# Side-chain swaps in a nanobody against the toxin CcdB

The target was CcdB from Sphingomonas, possibly a single domain of it: MARFDVYPAPEGGYWLDCQSNLLSDLNSRFIVPLRLYADIPGGDRRLNPVFAIHGIEYVMQTHLAAAISVKLLSEPIVSLVEHEYRIGSAIDILTGSY

The starting binder was a 124-residue nanobody: EVQLVESGGGLVQPGGSLRLSCAASGFTFRRYAMSWVRQAPGKGLEWIGRIRSVGDTKYNPSLESLVTISRDNSKNTLYLQMNSLRAEDTATYYCARDGSTGIPDDGIEGLGVWGQGTTVTVSS

A model of the two together, with the target as the first chain:
Amino acid sequence: MARFDVYPAPEGGYWLDCQSNLLSDLNSRFIVPLRLYADIPGGDRRLNPVFAIHGIEYVMQTHLAAAISVKLLSEPIVSLVEHEYRIGSAIDILTGSY
Amino acid sequence: EVQLVESGGGLVQPGGSLRLSCAASGFTFRRYAMSWVRQAPGKGLEWIGRIRSVGDTKYNPSLESLVTISRDNSKNTLYLQMNSLRAEDTATYYCARDGSTGIPDDGIEGLGVWGQGTTVTVSS
């Protein structure tokens, strides 16, 4: 369980962990849903960037971020840590820090 | 079993046109980006272009004027239209499914599933 880990979501798609590794003792993670790009092709790519997960494209739904209990997190399937700046920029837009 | 099968290759005269097909099975075709790649005899692999799940295309700049990639998600089929063919377009043509994570490269690095190829010969 680390920042930028990607988890299967029960509702379909994925959950992107955006919480600081310094806060890993909390019972929740700050999660942003990743939803299938083919289902939602529009939108603002600054707030809602697109990432591939094993060849399939997903949209980071930054405005739908939520706290999720660690008990609901399964094994991560991949990390998006190499894209930390793009993910961080989207969160900054949401929070007004840009 | 995930499979990609190319067809439509053969002998064509210089200046001619040809449409290649790639039949996909064993996976949800509409969700994946797909690429065409070719290999001329004695040469390395050359990426031709990519089509995203939503239909956006991007091409190798050296080939952009000669090729068009399209897909029919209802038939699980990828197409490559080639026009004004020349002898240097003689190659084996492959379709491939993207397998990358993150932002896909413009190239072959992230392609995880490949077909067996179909051979195009451009000769007088």

The site included target strand and loop residues from Val50 to Glu57, a partly helical stretch from Leu36 to Pro41, and a patch around Val78 and His83. The nanobody met it with its binding loops, CDR1, CDR2 and CDR3. Residues are numbered sequentially along each chain, without an antibody scheme. All structures and changes in binding were computed, not measured.

## Asparagine in place of Ser100

Asparagine in place of Ser100 in CDR3 was predicted to be strongly deleterious relative to the starting design. The serine's backbone had hydrogen-bonded to those of target His54 and Gly55, and the candidate could not be placed reliably. A larger side chain may have disturbed this close approach of the main chains.

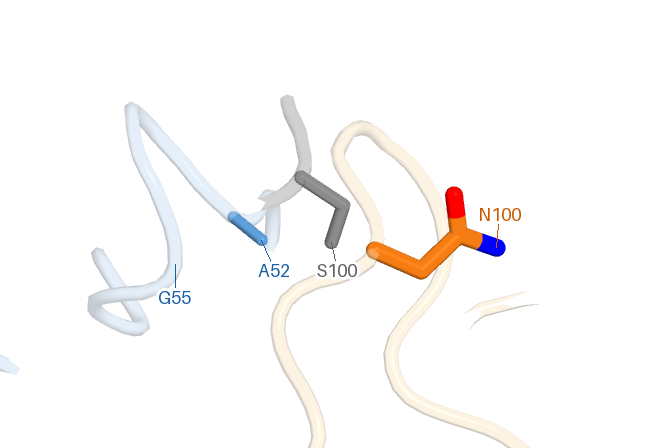
Asparagine (orange) in place of binder Ser100 (gray), with target Ala52 and Gly55 (blue). Dashes in these pictures mark polar contacts in a single prediction; only those that persist from model to model count as bonds in the text.

## Proline in place of Ile103

With proline in place of Ile103 in CDR3, predicted affinity decreased sharply. Isoleucine had rested against target His83, whereas the candidate had no dependable binding geometry. Proline offers less nonpolar reach and restricts the backbone, and either could have mattered.

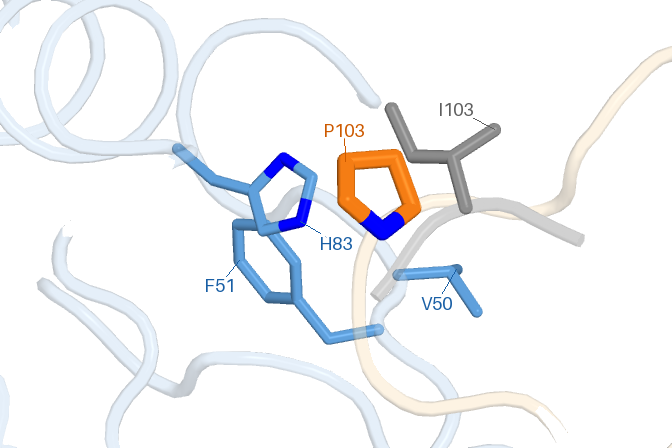
Proline in place of binder Ile103, with target Val50, Phe51 and His83.

## Valine in place of Tyr32

The predicted effect of valine in place of Tyr32 in CDR1 was negative. Tyrosine had lain against target Gly55 and Ile56, but valine reached only Gly55. Elsewhere, new contacts appeared with target Pro41, Glu57 and Arg86, while binder Arg30 lost its salt bridge to target Asp39 and binder Pro104 left target Ala52. The gains apparently did not make up for these losses and the missing ring.

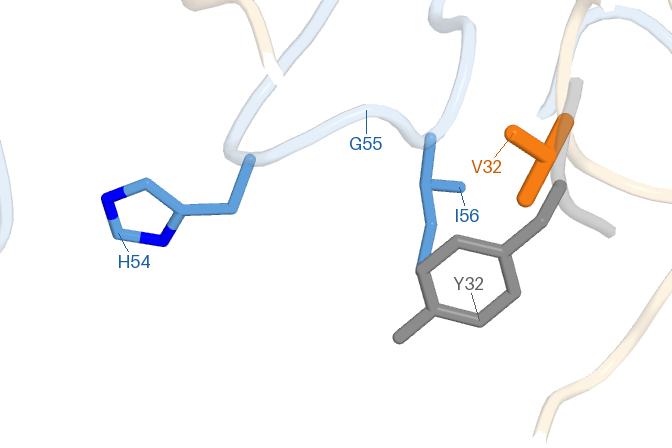
Valine in place of binder Tyr32, with target His54, Gly55 and Ile56.

## Serine in place of Thr101

Serine in place of Thr101 in CDR3 decreased predicted affinity. Threonine had fitted against target Ile53 and Val78 while hydrogen-bonding to the His54 backbone. The candidate's placement was uncertain. Because serine keeps the hydroxyl but lacks the methyl group, the nonpolar contact probably mattered.

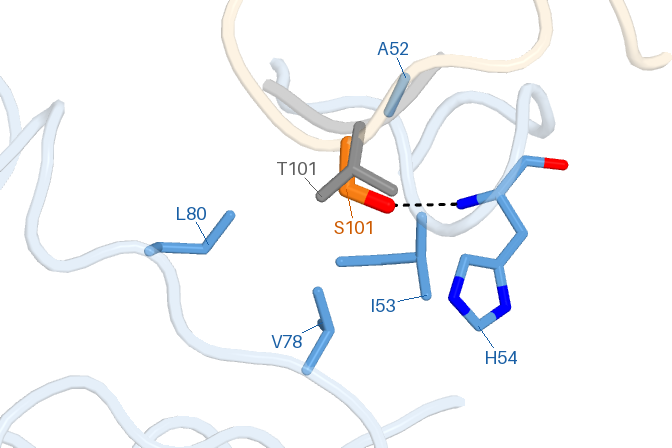
Serine in place of binder Thr101, with target Ile53, His54 and Val78.

## Tyrosine in place of Arg52

Tyrosine in place of Arg52 in CDR2 had a large negative predicted effect. Arginine had lain against target Glu57 and formed a salt bridge with it. No trustworthy complex emerged with tyrosine, whose neutral ring can reproduce neither the charge nor the shape of arginine.

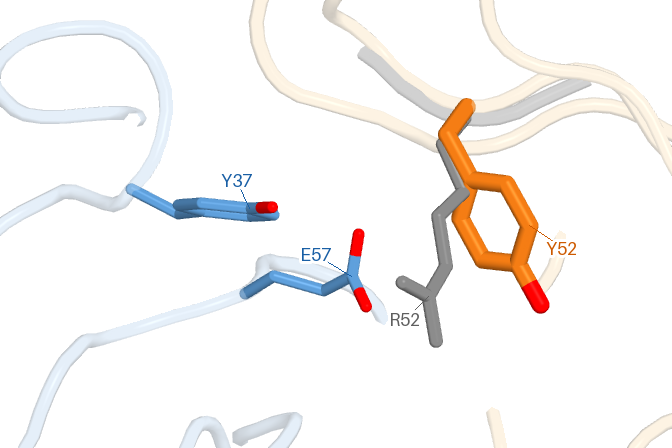
Tyrosine in place of binder Arg52, overlaid on the earlier pose, with target Tyr37 and Glu57.

## Glutamine in place of Ile103

Glutamine in place of Ile103 was predicted to be deleterious. It kept the contact with target His83 and added hydrogen bonds to target Arg86 and the Val50 backbone, so the contacts alone did not explain the result. A polar amide must shed water to enter an interface, and its new bonds may not have repaid that cost.

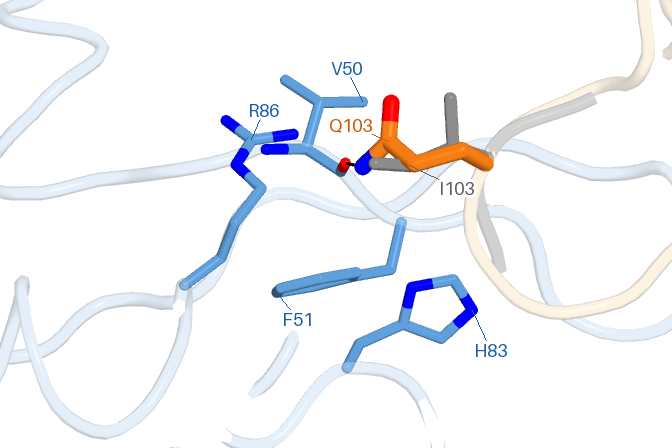
Glutamine in place of binder Ile103, with target Val50, His83 and Arg86.

## Phenylalanine in place of Gly102

Predicted affinity decreased steeply with phenylalanine in place of Gly102 in CDR3. Glycine had made a main-chain hydrogen bond with target Ala52, and the candidate could not be positioned with confidence. A bulky ring may have kept the backbones apart or prevented a bend that glycine allowed.

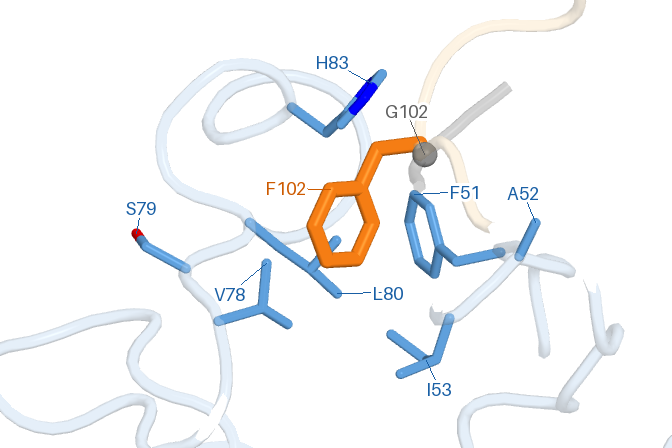
Phenylalanine in place of binder Gly102, overlaid on the earlier pose, with target Ala52, Ile53, Val78 and His83.

## Lysine in place of Arg52

Lysine in place of Arg52 was predicted to be highly deleterious. Where arginine had paired with target Glu57, lysine yielded no reliable arrangement. Since both lysine and tyrosine fared badly, the position seemed to need more than charge or bulk, perhaps the reach and flat hydrogen-bonding edge of arginine's guanidinium group.

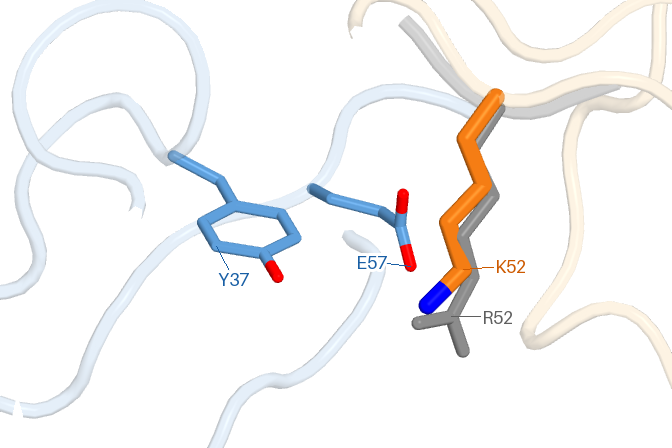
Lysine in place of binder Arg52, overlaid on the earlier pose, with target Tyr37 and Glu57.

## Aspartate in place of Gly99

Aspartate in place of Gly99 in CDR3 increased predicted affinity, and this candidate replaced the starting design as the running best. Both residues only grazed target His54 and Gly55. Binder Arg31 gained a main-chain hydrogen bond with target Glu57, while binder Ser100 lost its bond with target His54 and binder Pro104 left target Ala52. These shifts gave no clear explanation, although replacing a flexible glycine may have steadied the loop.

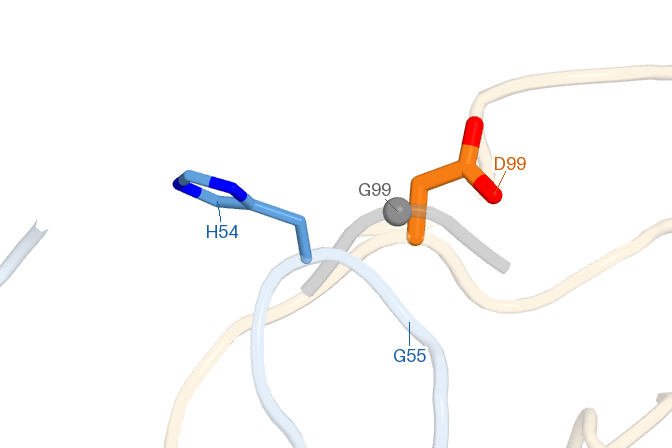
Aspartate in place of binder Gly99, with target His54 and Gly55.

## Leucine in place of Asp98

On the running best, now carrying Asp99, leucine in place of Asp98 in CDR3 had a negative predicted effect. Aspartate had skimmed target Gly55, and leucine only brushed Gly55 and Ala52. Other binder residues gained contacts with target Tyr37, Val50 and Arg86, leaving the decrease unexplained. Asp98 might have helped to shape its own loop.

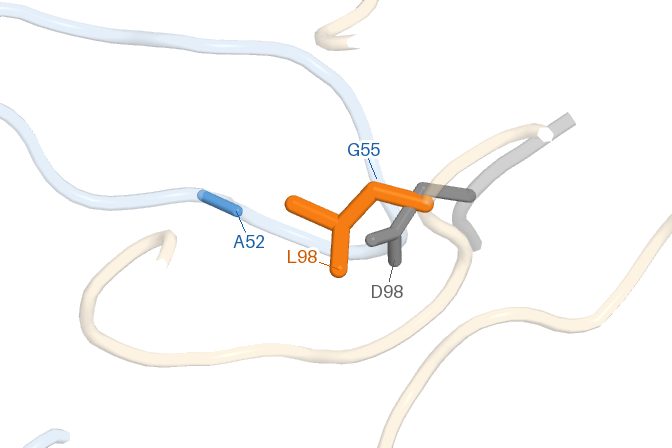
Leucine in place of binder Asp98, with target Ala52 and Gly55.

## Proline in place of Ser100

A large decrease in predicted affinity followed from proline in place of Ser100. Serine had retained a main-chain hydrogen bond with target Gly55, but the candidate's binding mode was unresolved. Proline lacks an amide hydrogen and, like asparagine, may have disrupted the backbone pairing.

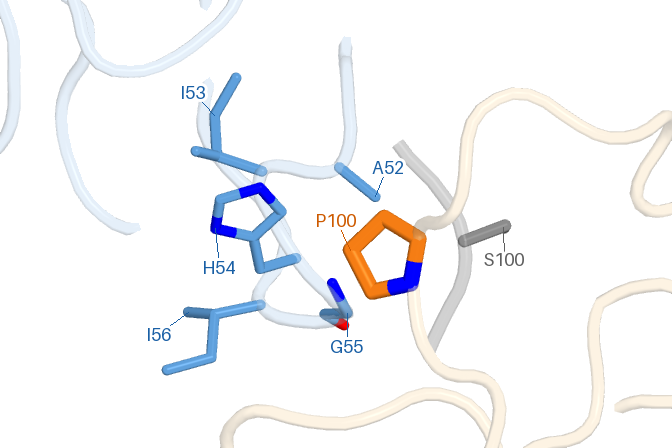
Proline in place of binder Ser100, overlaid on the earlier pose, with target Ala52 through Ile56.

## Histidine in place of Arg31

Histidine in place of Arg31 in CDR1 was predicted to be beneficial and joined Asp99 in the running best. Both histidine and arginine contacted target Leu36 and Ile56 and made a main-chain hydrogen bond with Glu57, so no new contact accounted for the gain. A compact, largely neutral ring may have suited these nonpolar side chains better than a long, charged residue.

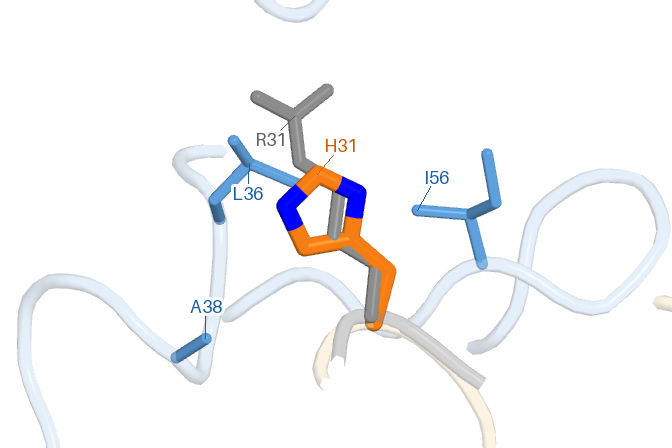
Histidine in place of binder Arg31, with target Leu36, Ala38 and Ile56.

## Valine in place of Ser53

The predicted effect of valine in place of Ser53 in CDR2 was strongly negative. Serine had hydrogen-bonded to target Glu57 through both backbone and side chain. The candidate adopted a different pose, with valine against target Glu11 and its backbone bonded to that residue. Losing the hydroxyl probably helped to unseat CDR2.

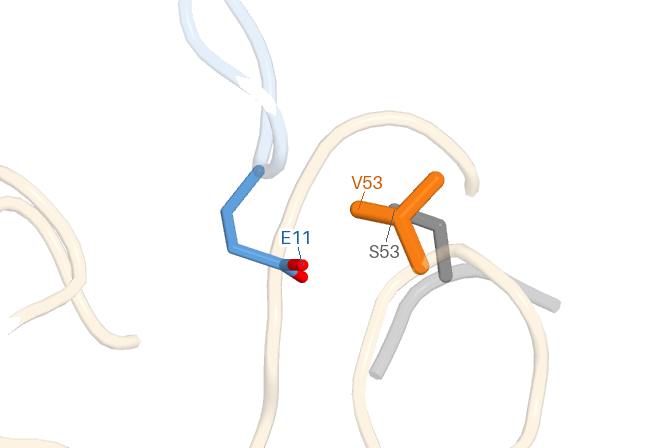
Valine in place of binder Ser53, with the old binder overlaid on the new pose near target Glu11.

## Glutamine in place of Val54

Predicted affinity increased with glutamine in place of Val54 in CDR2, and the swap was carried forward with His31 and Asp99. Valine had touched target Tyr37, Ala38 and Pro41. Glutamine stayed against Tyr37 and Pro41 and hydrogen-bonded to the backbones of Tyr37 and Ala38. These bonds, which valine's side chain cannot make, plausibly supplied the gain.

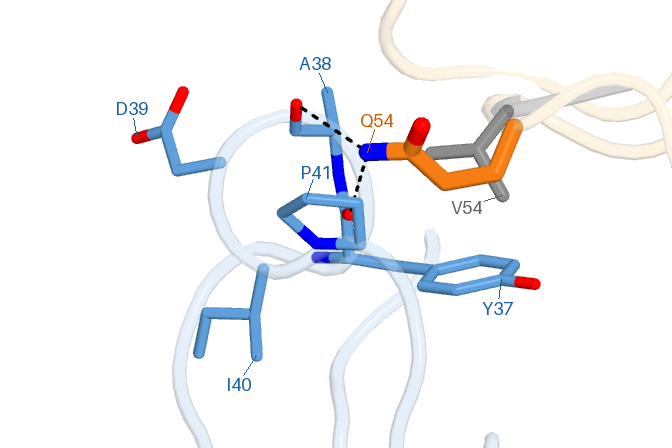
Glutamine in place of binder Val54, with target Tyr37 through Pro41.

## Tyrosine in place of His31

Tyrosine in place of His31 was predicted to be neutral, and the running best kept histidine. Tyrosine preserved the contacts with target Leu36, Ile56 and Glu57 and also reached Ala38. The patch appeared to accept either ring, with no evident reward for the larger one.

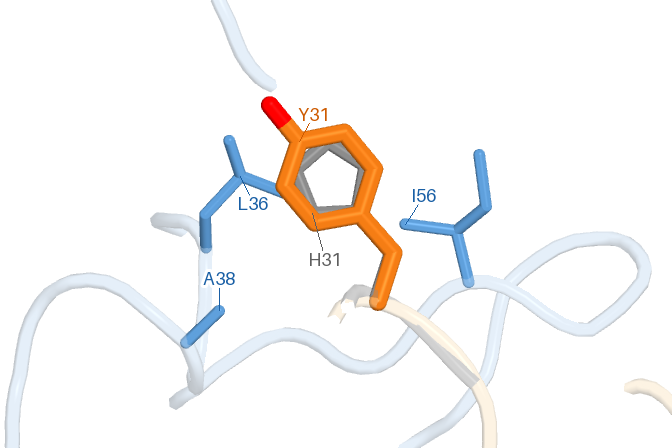
Tyrosine in place of binder His31, with target Leu36, Ala38 and Ile56.

## Aspartate in place of Tyr32

Aspartate in place of Tyr32 greatly decreased predicted affinity. Tyrosine had covered target Gly55 and Ile56, and the candidate had no well-defined position on the target. Like valine, aspartate removed the ring, and its charge beside nonpolar Ile56 may have added a further penalty.

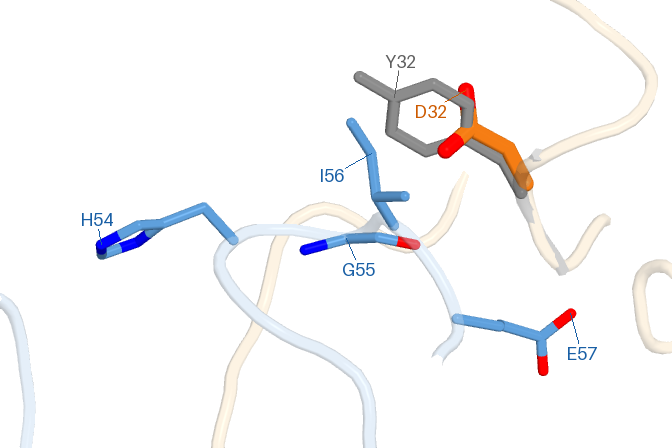
Aspartate in place of binder Tyr32, overlaid on the earlier pose, with target His54 through Glu57.

## The design with His31, Gln54 and Asp99

The best design carried histidine in place of Arg31, glutamine in place of Val54 and aspartate in place of Gly99. Its predicted affinity was far above that of the start, and its interface was modelled with confidence.

Its sequence was: EVQLVESGGGLVQPGGSLRLSCAASGFTFRHYAMSWVRQAPGKGLEWIGRIRSQGDTKYNPSLESLVTISRDNSKNTLYLQMNSLRAEDTATYYCARDDSTGIPDDGIEGLGVWGQGTTVTVSS

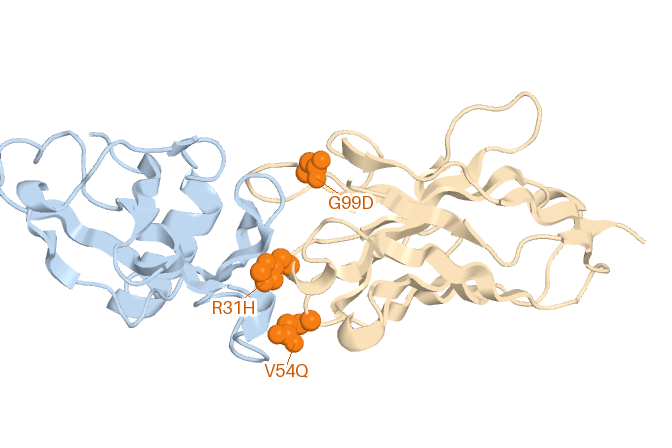
The final complex, with the target pale blue, the binder pale orange, and binder His31, Gln54 and Asp99 as orange spheres.

## What this target wants from a binder

The predictions favored a CDR3 whose backbone paired with target Ala52 and Gly55. In the binder, that went with aspartate at 98 and 99, a small serine at 100 and glycine at 102. Binder Thr101 suited target Ile53 and Val78, and nonpolar binder Ile103 suited the surface at target His83.

In CDR2, they favored Arg52 and Ser53 as partners for target Glu57, and an amide at 54 to reach the backbone of target Tyr37 and Ala38. In CDR1, they favored rings around target Ile56: histidine or tyrosine at 31, and tyrosine at 32.

The predictions argued against proline at binder positions 100 and 103, added bulk at 100 and 102, leucine at 98, glutamine at 103, valine at 53 and loss of the ring at 32. Even the conservative swaps, lysine at 52 and serine at 101, were predicted to be deleterious.